Researcher: How does this antibody Fv sit on the sulfurtransferase TusA from Hyphomicrobiales?

Target: MTDETALDLDLSGLKCPLPVLRTAKALRGLPEGARLRVSCTDPMAAIDIPNLVRETGDRLDATERDGPLLRFTIRRGGAGPDPAG

Starting design: VH: DVQLQESGPSLVKPSQTLSLTCSVTGDSITLAYWSWIRKFPGNRLEYMGYVLYSGSTYYNPSLKSRISITRDTSKNQYYLDLNSVTTEDTATYYCANLGSGYWGQGTLVTVSA VL: DIVLTQSPATLSVTPGNSVSLSCRASQSVLDILHWYQQKSHESPRLLIKFADELESGIPSRFSGSGSGTDFTLSINSVETEDFGMYFCQQSLYIPRTFGGGTKLEIK

Modeller: Structures and outcomes here are all computed, with nothing measured in a lab. Numbering is sequential along each chain. VH lies against the target's Asp10, Ser39 and Asp66 to Arg71. VL meets the target's Leu7 to Leu14 and the helix carrying Arg22 and Lys25.

Researcher: The first trial is VH Gly99→Ala, in CDR-H3, where glycine grazes the target's Asp10 and Ser12. What happens?

Modeller: It ranks far lower, with no reliable pose. The added methyl may not fit these surroundings.

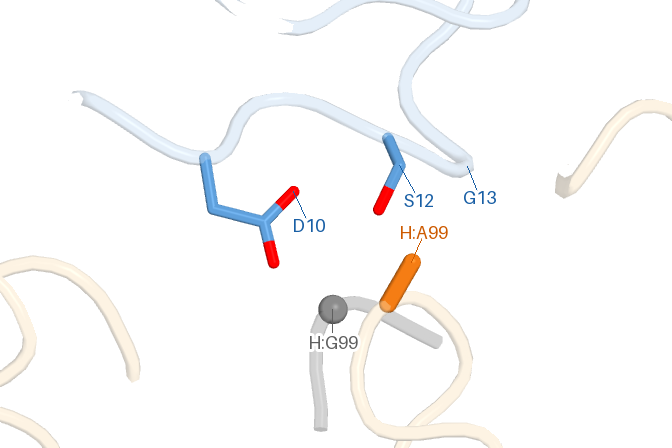
VH Gly99→Ala laid onto the earlier pose near Asp10, Ser12 and Gly13, with the old side chain gray, the new orange and target residues blue. Only one of the repeated predictions is pictured each time, with dashes for its possible hydrogen bonds; a bond that most other predictions lack is treated as absent in the text.

Researcher: And VH Tyr33→Lys? This CDR-H1 tyrosine packs against the target's Asp10, Ser39 and Leu69, and hydrogen-bonds to Ser39 and Arg71.

Modeller: Predicted affinity increases, making this the baseline. Lysine keeps the bond to the target's Ser39 and forms salt bridges with Asp8 and Asp10. Pairing with those acids probably outweighs the lost ring packing.

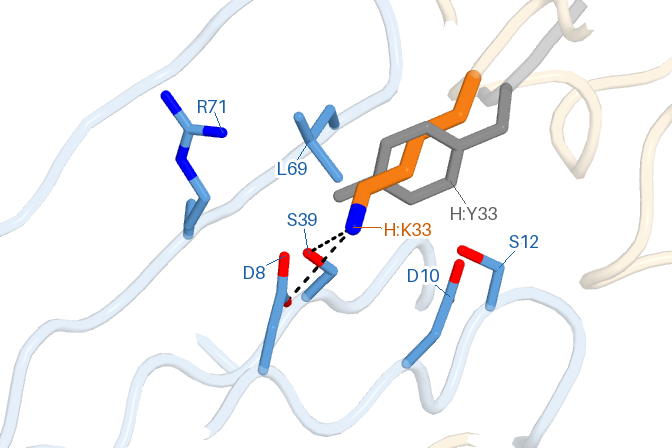
VH Tyr33→Lys among target Asp8, Asp10, Ser39, Leu69 and Arg71.

Researcher: Next door, VH Ala32 rests on the target's Leu69. What does Ala32→Gly do?

Modeller: Predicted binding is much weaker. Glycine makes no lasting contact, and although VH Leu31 gains packing, VH Tyr53 and VL Arg96 lose hydrogen bonds to the target. The methyl seems to keep the interface seated.

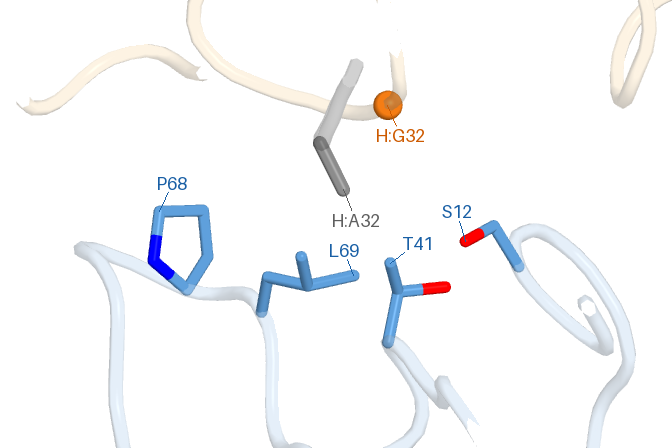
VH Ala32→Gly beside target Pro68 and Leu69.

Researcher: What about VL Phe50→Tyr, in CDR-L2? The ring lies against the target's Leu11, Leu14 and Arg22.

Modeller: The ranking is about level, so phenylalanine stays. Tyrosine keeps the target's Arg22 but leaves both leucines, while VH Lys33 gains packing on Asp10. These shifts may offset each other.

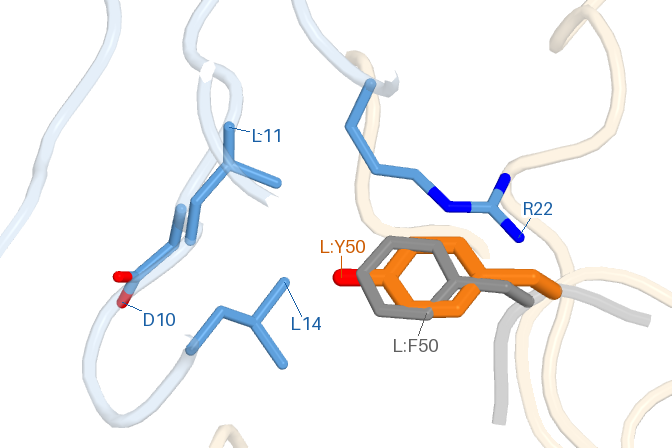
VL Phe50→Tyr near target Leu11, Leu14 and Arg22.

Researcher: VH Tyr53, in CDR-H2, packs on the target's Gly67 and bonds through its backbone to Asp66. How does Tyr53→Phe fare?

Modeller: It ranks lower. Phenylalanine retains both contacts and adds the target's Pro68, so the contacts don't explain the cost of removing the hydroxyl.

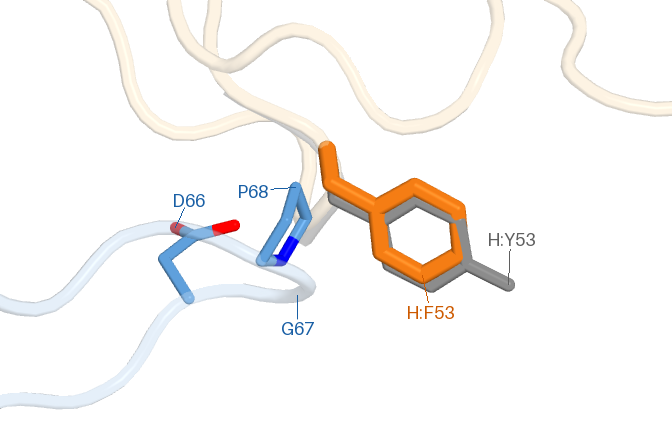
VH Tyr53→Phe beside target Asp66, Gly67 and Pro68.

Researcher: Back to the alanine on the target's Leu69: VH Ala32→Leu?

Modeller: Predicted affinity decreases sharply, and no dependable pose emerges. Leucine is probably too bulky. Given the glycine result, this spot seems sized for a methyl.

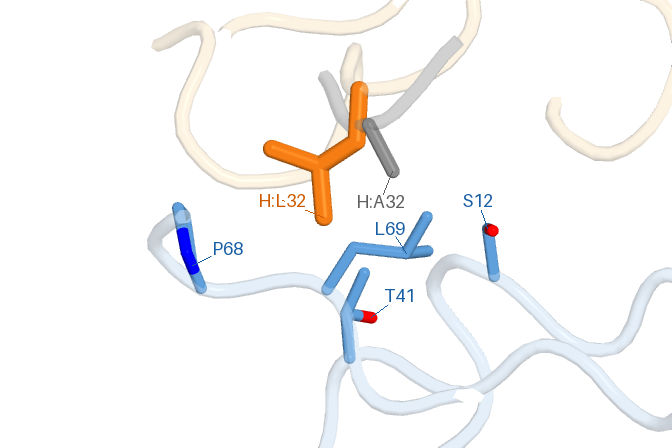
VH Ala32→Leu near target Thr41, Pro68 and Leu69.

Researcher: In CDR-L3, VL Ile94 packs on the target's Ala6 and Asp8, with a backbone-to-backbone hydrogen bond to Ala6. And Ile94→Leu?

Modeller: Predicted binding is stronger, and the replacement joins VH Lys33 in the baseline. Leucine keeps that bond and the packing on the target's Asp8, but no longer packs on Ala6. VL Leu30 regains a contact with the target's Leu30, lost when VH Lys33 arrived. Moving the side chain's branch outward may let VL settle better.

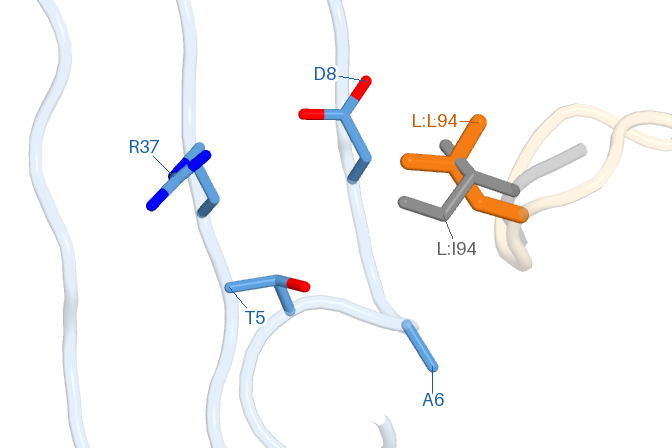
VL Ile94→Leu near target Ala6, Asp8 and Arg37.

Researcher: How about VH Thr30→Ser? The threonine only brushes the target's Ser12, Gly13 and Thr41.

Modeller: Predicted affinity holds roughly steady, and threonine stays. Serine skims the target's Thr41 and Pro68, and VH Tyr50 gains a hydrogen bond to Arg71. The position seems too peripheral to matter much.

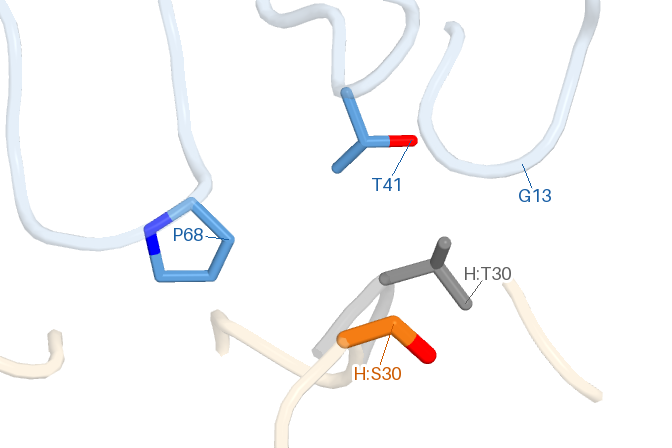
VH Thr30→Ser near target Gly13, Thr41 and Pro68.

Researcher: VL Arg96 packs on the target's Asp8, forms a salt bridge with it and bonds to its backbone. What follows from Arg96→Tyr?

Modeller: The design ranks lower. Tyrosine preserves only the hydrogen bond, and a neutral ring is likely a poorer partner for that acid.

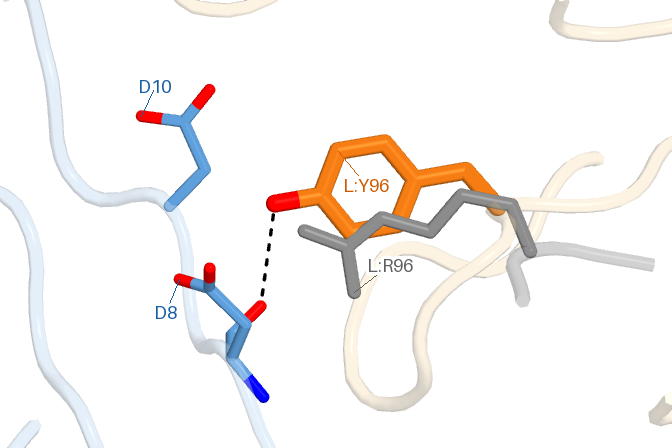
VL Arg96→Tyr beside target Asp8 and Asp10.

Researcher: And VL Leu30→Ser, in CDR-L1? The leucine covers the target's Ala26, Gly29 and Leu30.

Modeller: Predicted binding is far weaker. Serine merely grazes the target's Lys25, and is probably too short and polar to cover the nonpolar patch at the helix end.

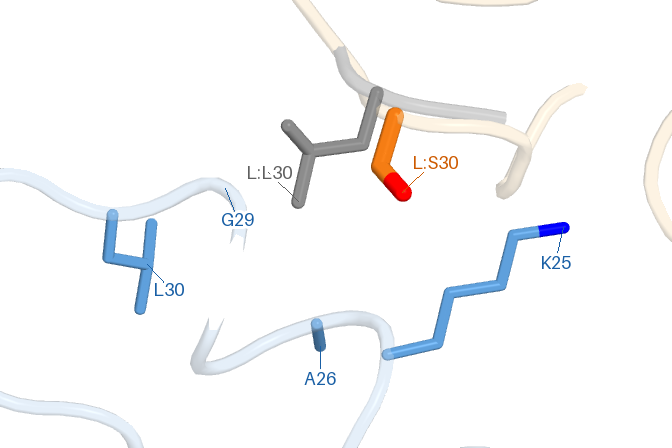
VL Leu30→Ser facing target Lys25, Ala26, Gly29 and Leu30.

Researcher: VH Tyr50 sits just within reach of the target's Asp8, Arg37 and Arg71. What does Tyr50→Gly give?

Modeller: A much lower ranking. Glycine has no stable target contact, and VH Tyr53 loses its bond to the target's Asp66. The ring may brace CDR-H2 from within.

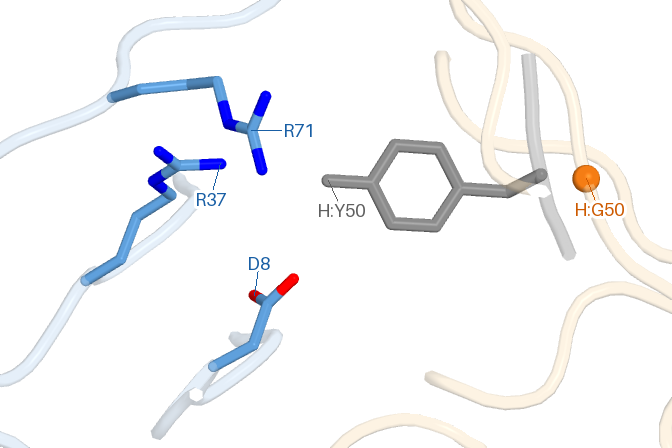
VH Tyr50→Gly near target Asp8, Arg37 and Arg71.

Researcher: What of VH Thr30→Asn, again by the target's Ser12, Gly13 and Thr41?

Modeller: Predicted binding is essentially unchanged, so the baseline stands. Like serine, asparagine only skims the target's Thr41 and Pro68, suggesting that small polar residues are interchangeable here.

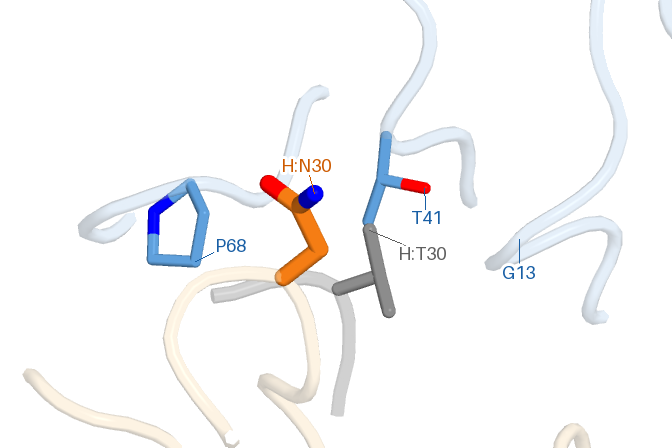
VH Thr30→Asn near target Gly13, Thr41 and Pro68.

Researcher: And VH Tyr50→Phe, at the ring grazing the target's Asp8, Arg37 and Arg71?

Modeller: It ranks about the same and isn't kept. Phenylalanine brushes only the target's Asp8, while VH Lys33 loses its bond to Ser39 and VH Leu52 its packing on Leu69. Set beside glycine, this suggests the ring matters more than the hydroxyl.

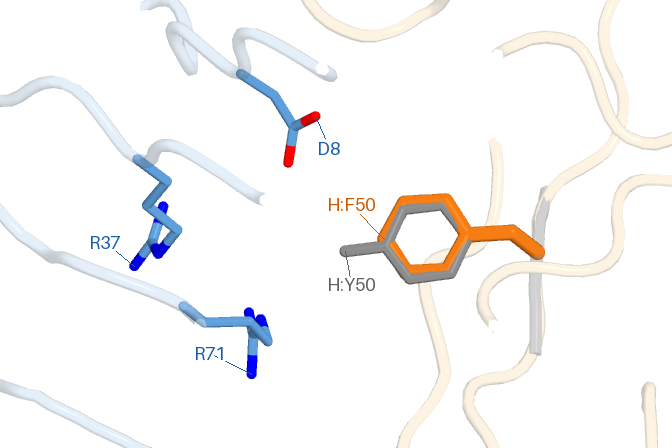
VH Tyr50→Phe near target Asp8, Arg37 and Arg71.

Researcher: What does VH Gly99→Ala do on the present baseline, where glycine lightly touches the target's Asp10?

Modeller: Predicted affinity increases, and alanine enters the baseline. It only grazes the target's Asp10 and Ser12, which hardly explains the reversal. VH Lys33 and VL Leu94 have both arrived since the earlier attempt. Either or both may have made room for the methyl.

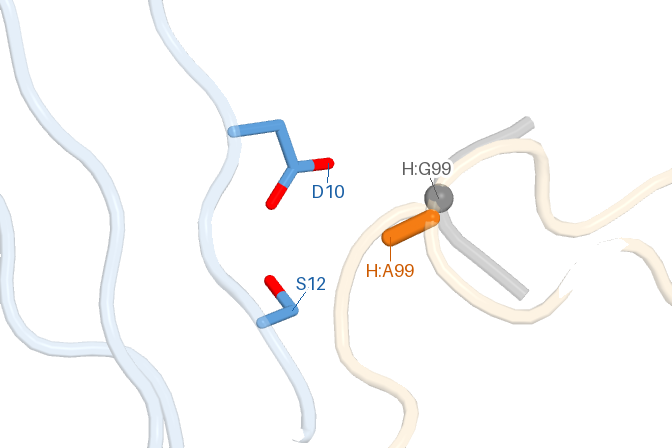
VH Gly99→Ala near target Asp10 and Ser12.

Researcher: And VH Tyr59→Phe, where tyrosine has no persistent target contact?

Modeller: The ranking barely moves, so tyrosine stays. VH Lys33 loses its bond to the target's Ser39 and VL Phe50 its packing on Leu14, but phenylalanine itself remains away from the target, probably explaining the indifference.

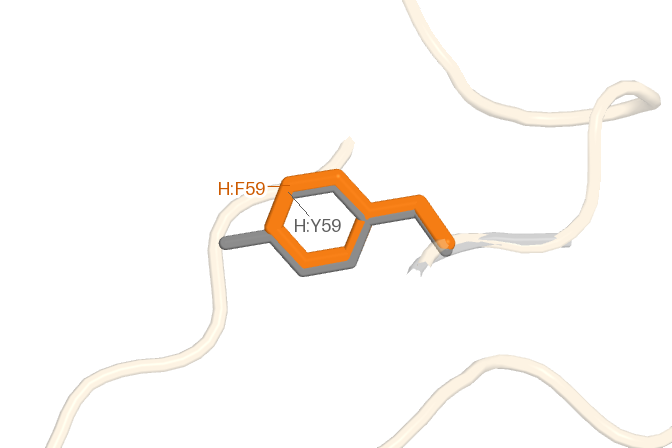
VH Tyr59→Phe, with no target residue close enough to draw.

Researcher: Which design is best overall?

Modeller: The one carrying VH Tyr33→Lys/VH Gly99→Ala/VL Ile94→Leu. It ranks far higher than the start, with a confidently predicted interface.

Final design: VH: DVQLQESGPSLVKPSQTLSLTCSVTGDSITLAKWSWIRKFPGNRLEYMGYVLYSGSTYYNPSLKSRISITRDTSKNQYYLDLNSVTTEDTATYYCANLASGYWGQGTLVTVSA VL: DIVLTQSPATLSVTPGNSVSLSCRASQSVLDILHWYQQKSHESPRLLIKFADELESGIPSRFSGSGSGTDFTLSINSVETEDFGMYFCQQSLYLPRTFGGGTKLEIK

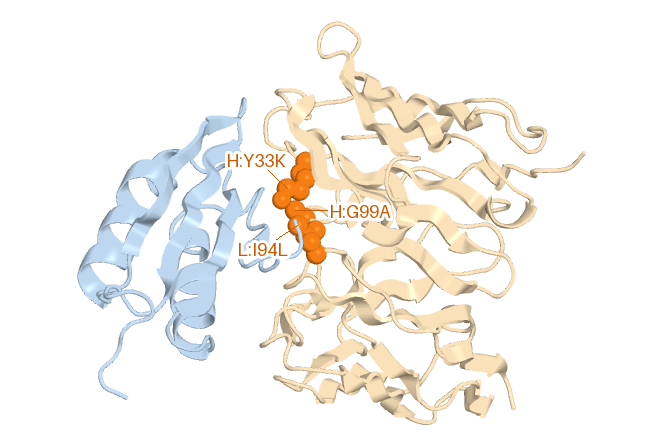
The final complex, target pale blue and binder pale orange, with changed side chains as orange spheres.

Researcher: What does this target want from a binder?

Modeller: The predictions favor positive charges at VH 33 and VL 96, both paired with the target's Asp8. They favor a large nonpolar side chain at VL 30 against the helix, and leucine over isoleucine at VL 94. VH suits alanine at 32, an aromatic ring at 50 and tyrosine at 53, while alanine at 99 helps only alongside the other retained replacements.

VL Asp31 and Glu53 also pair with the target's Arg22, and VH Ser54 bonds to its Asp66, though no trial tests these. The changes to avoid are resizing VH 32, removing the ring at VH 50 or the hydroxyl at VH 53, neutralizing VL 96, and making VL 30 small and polar.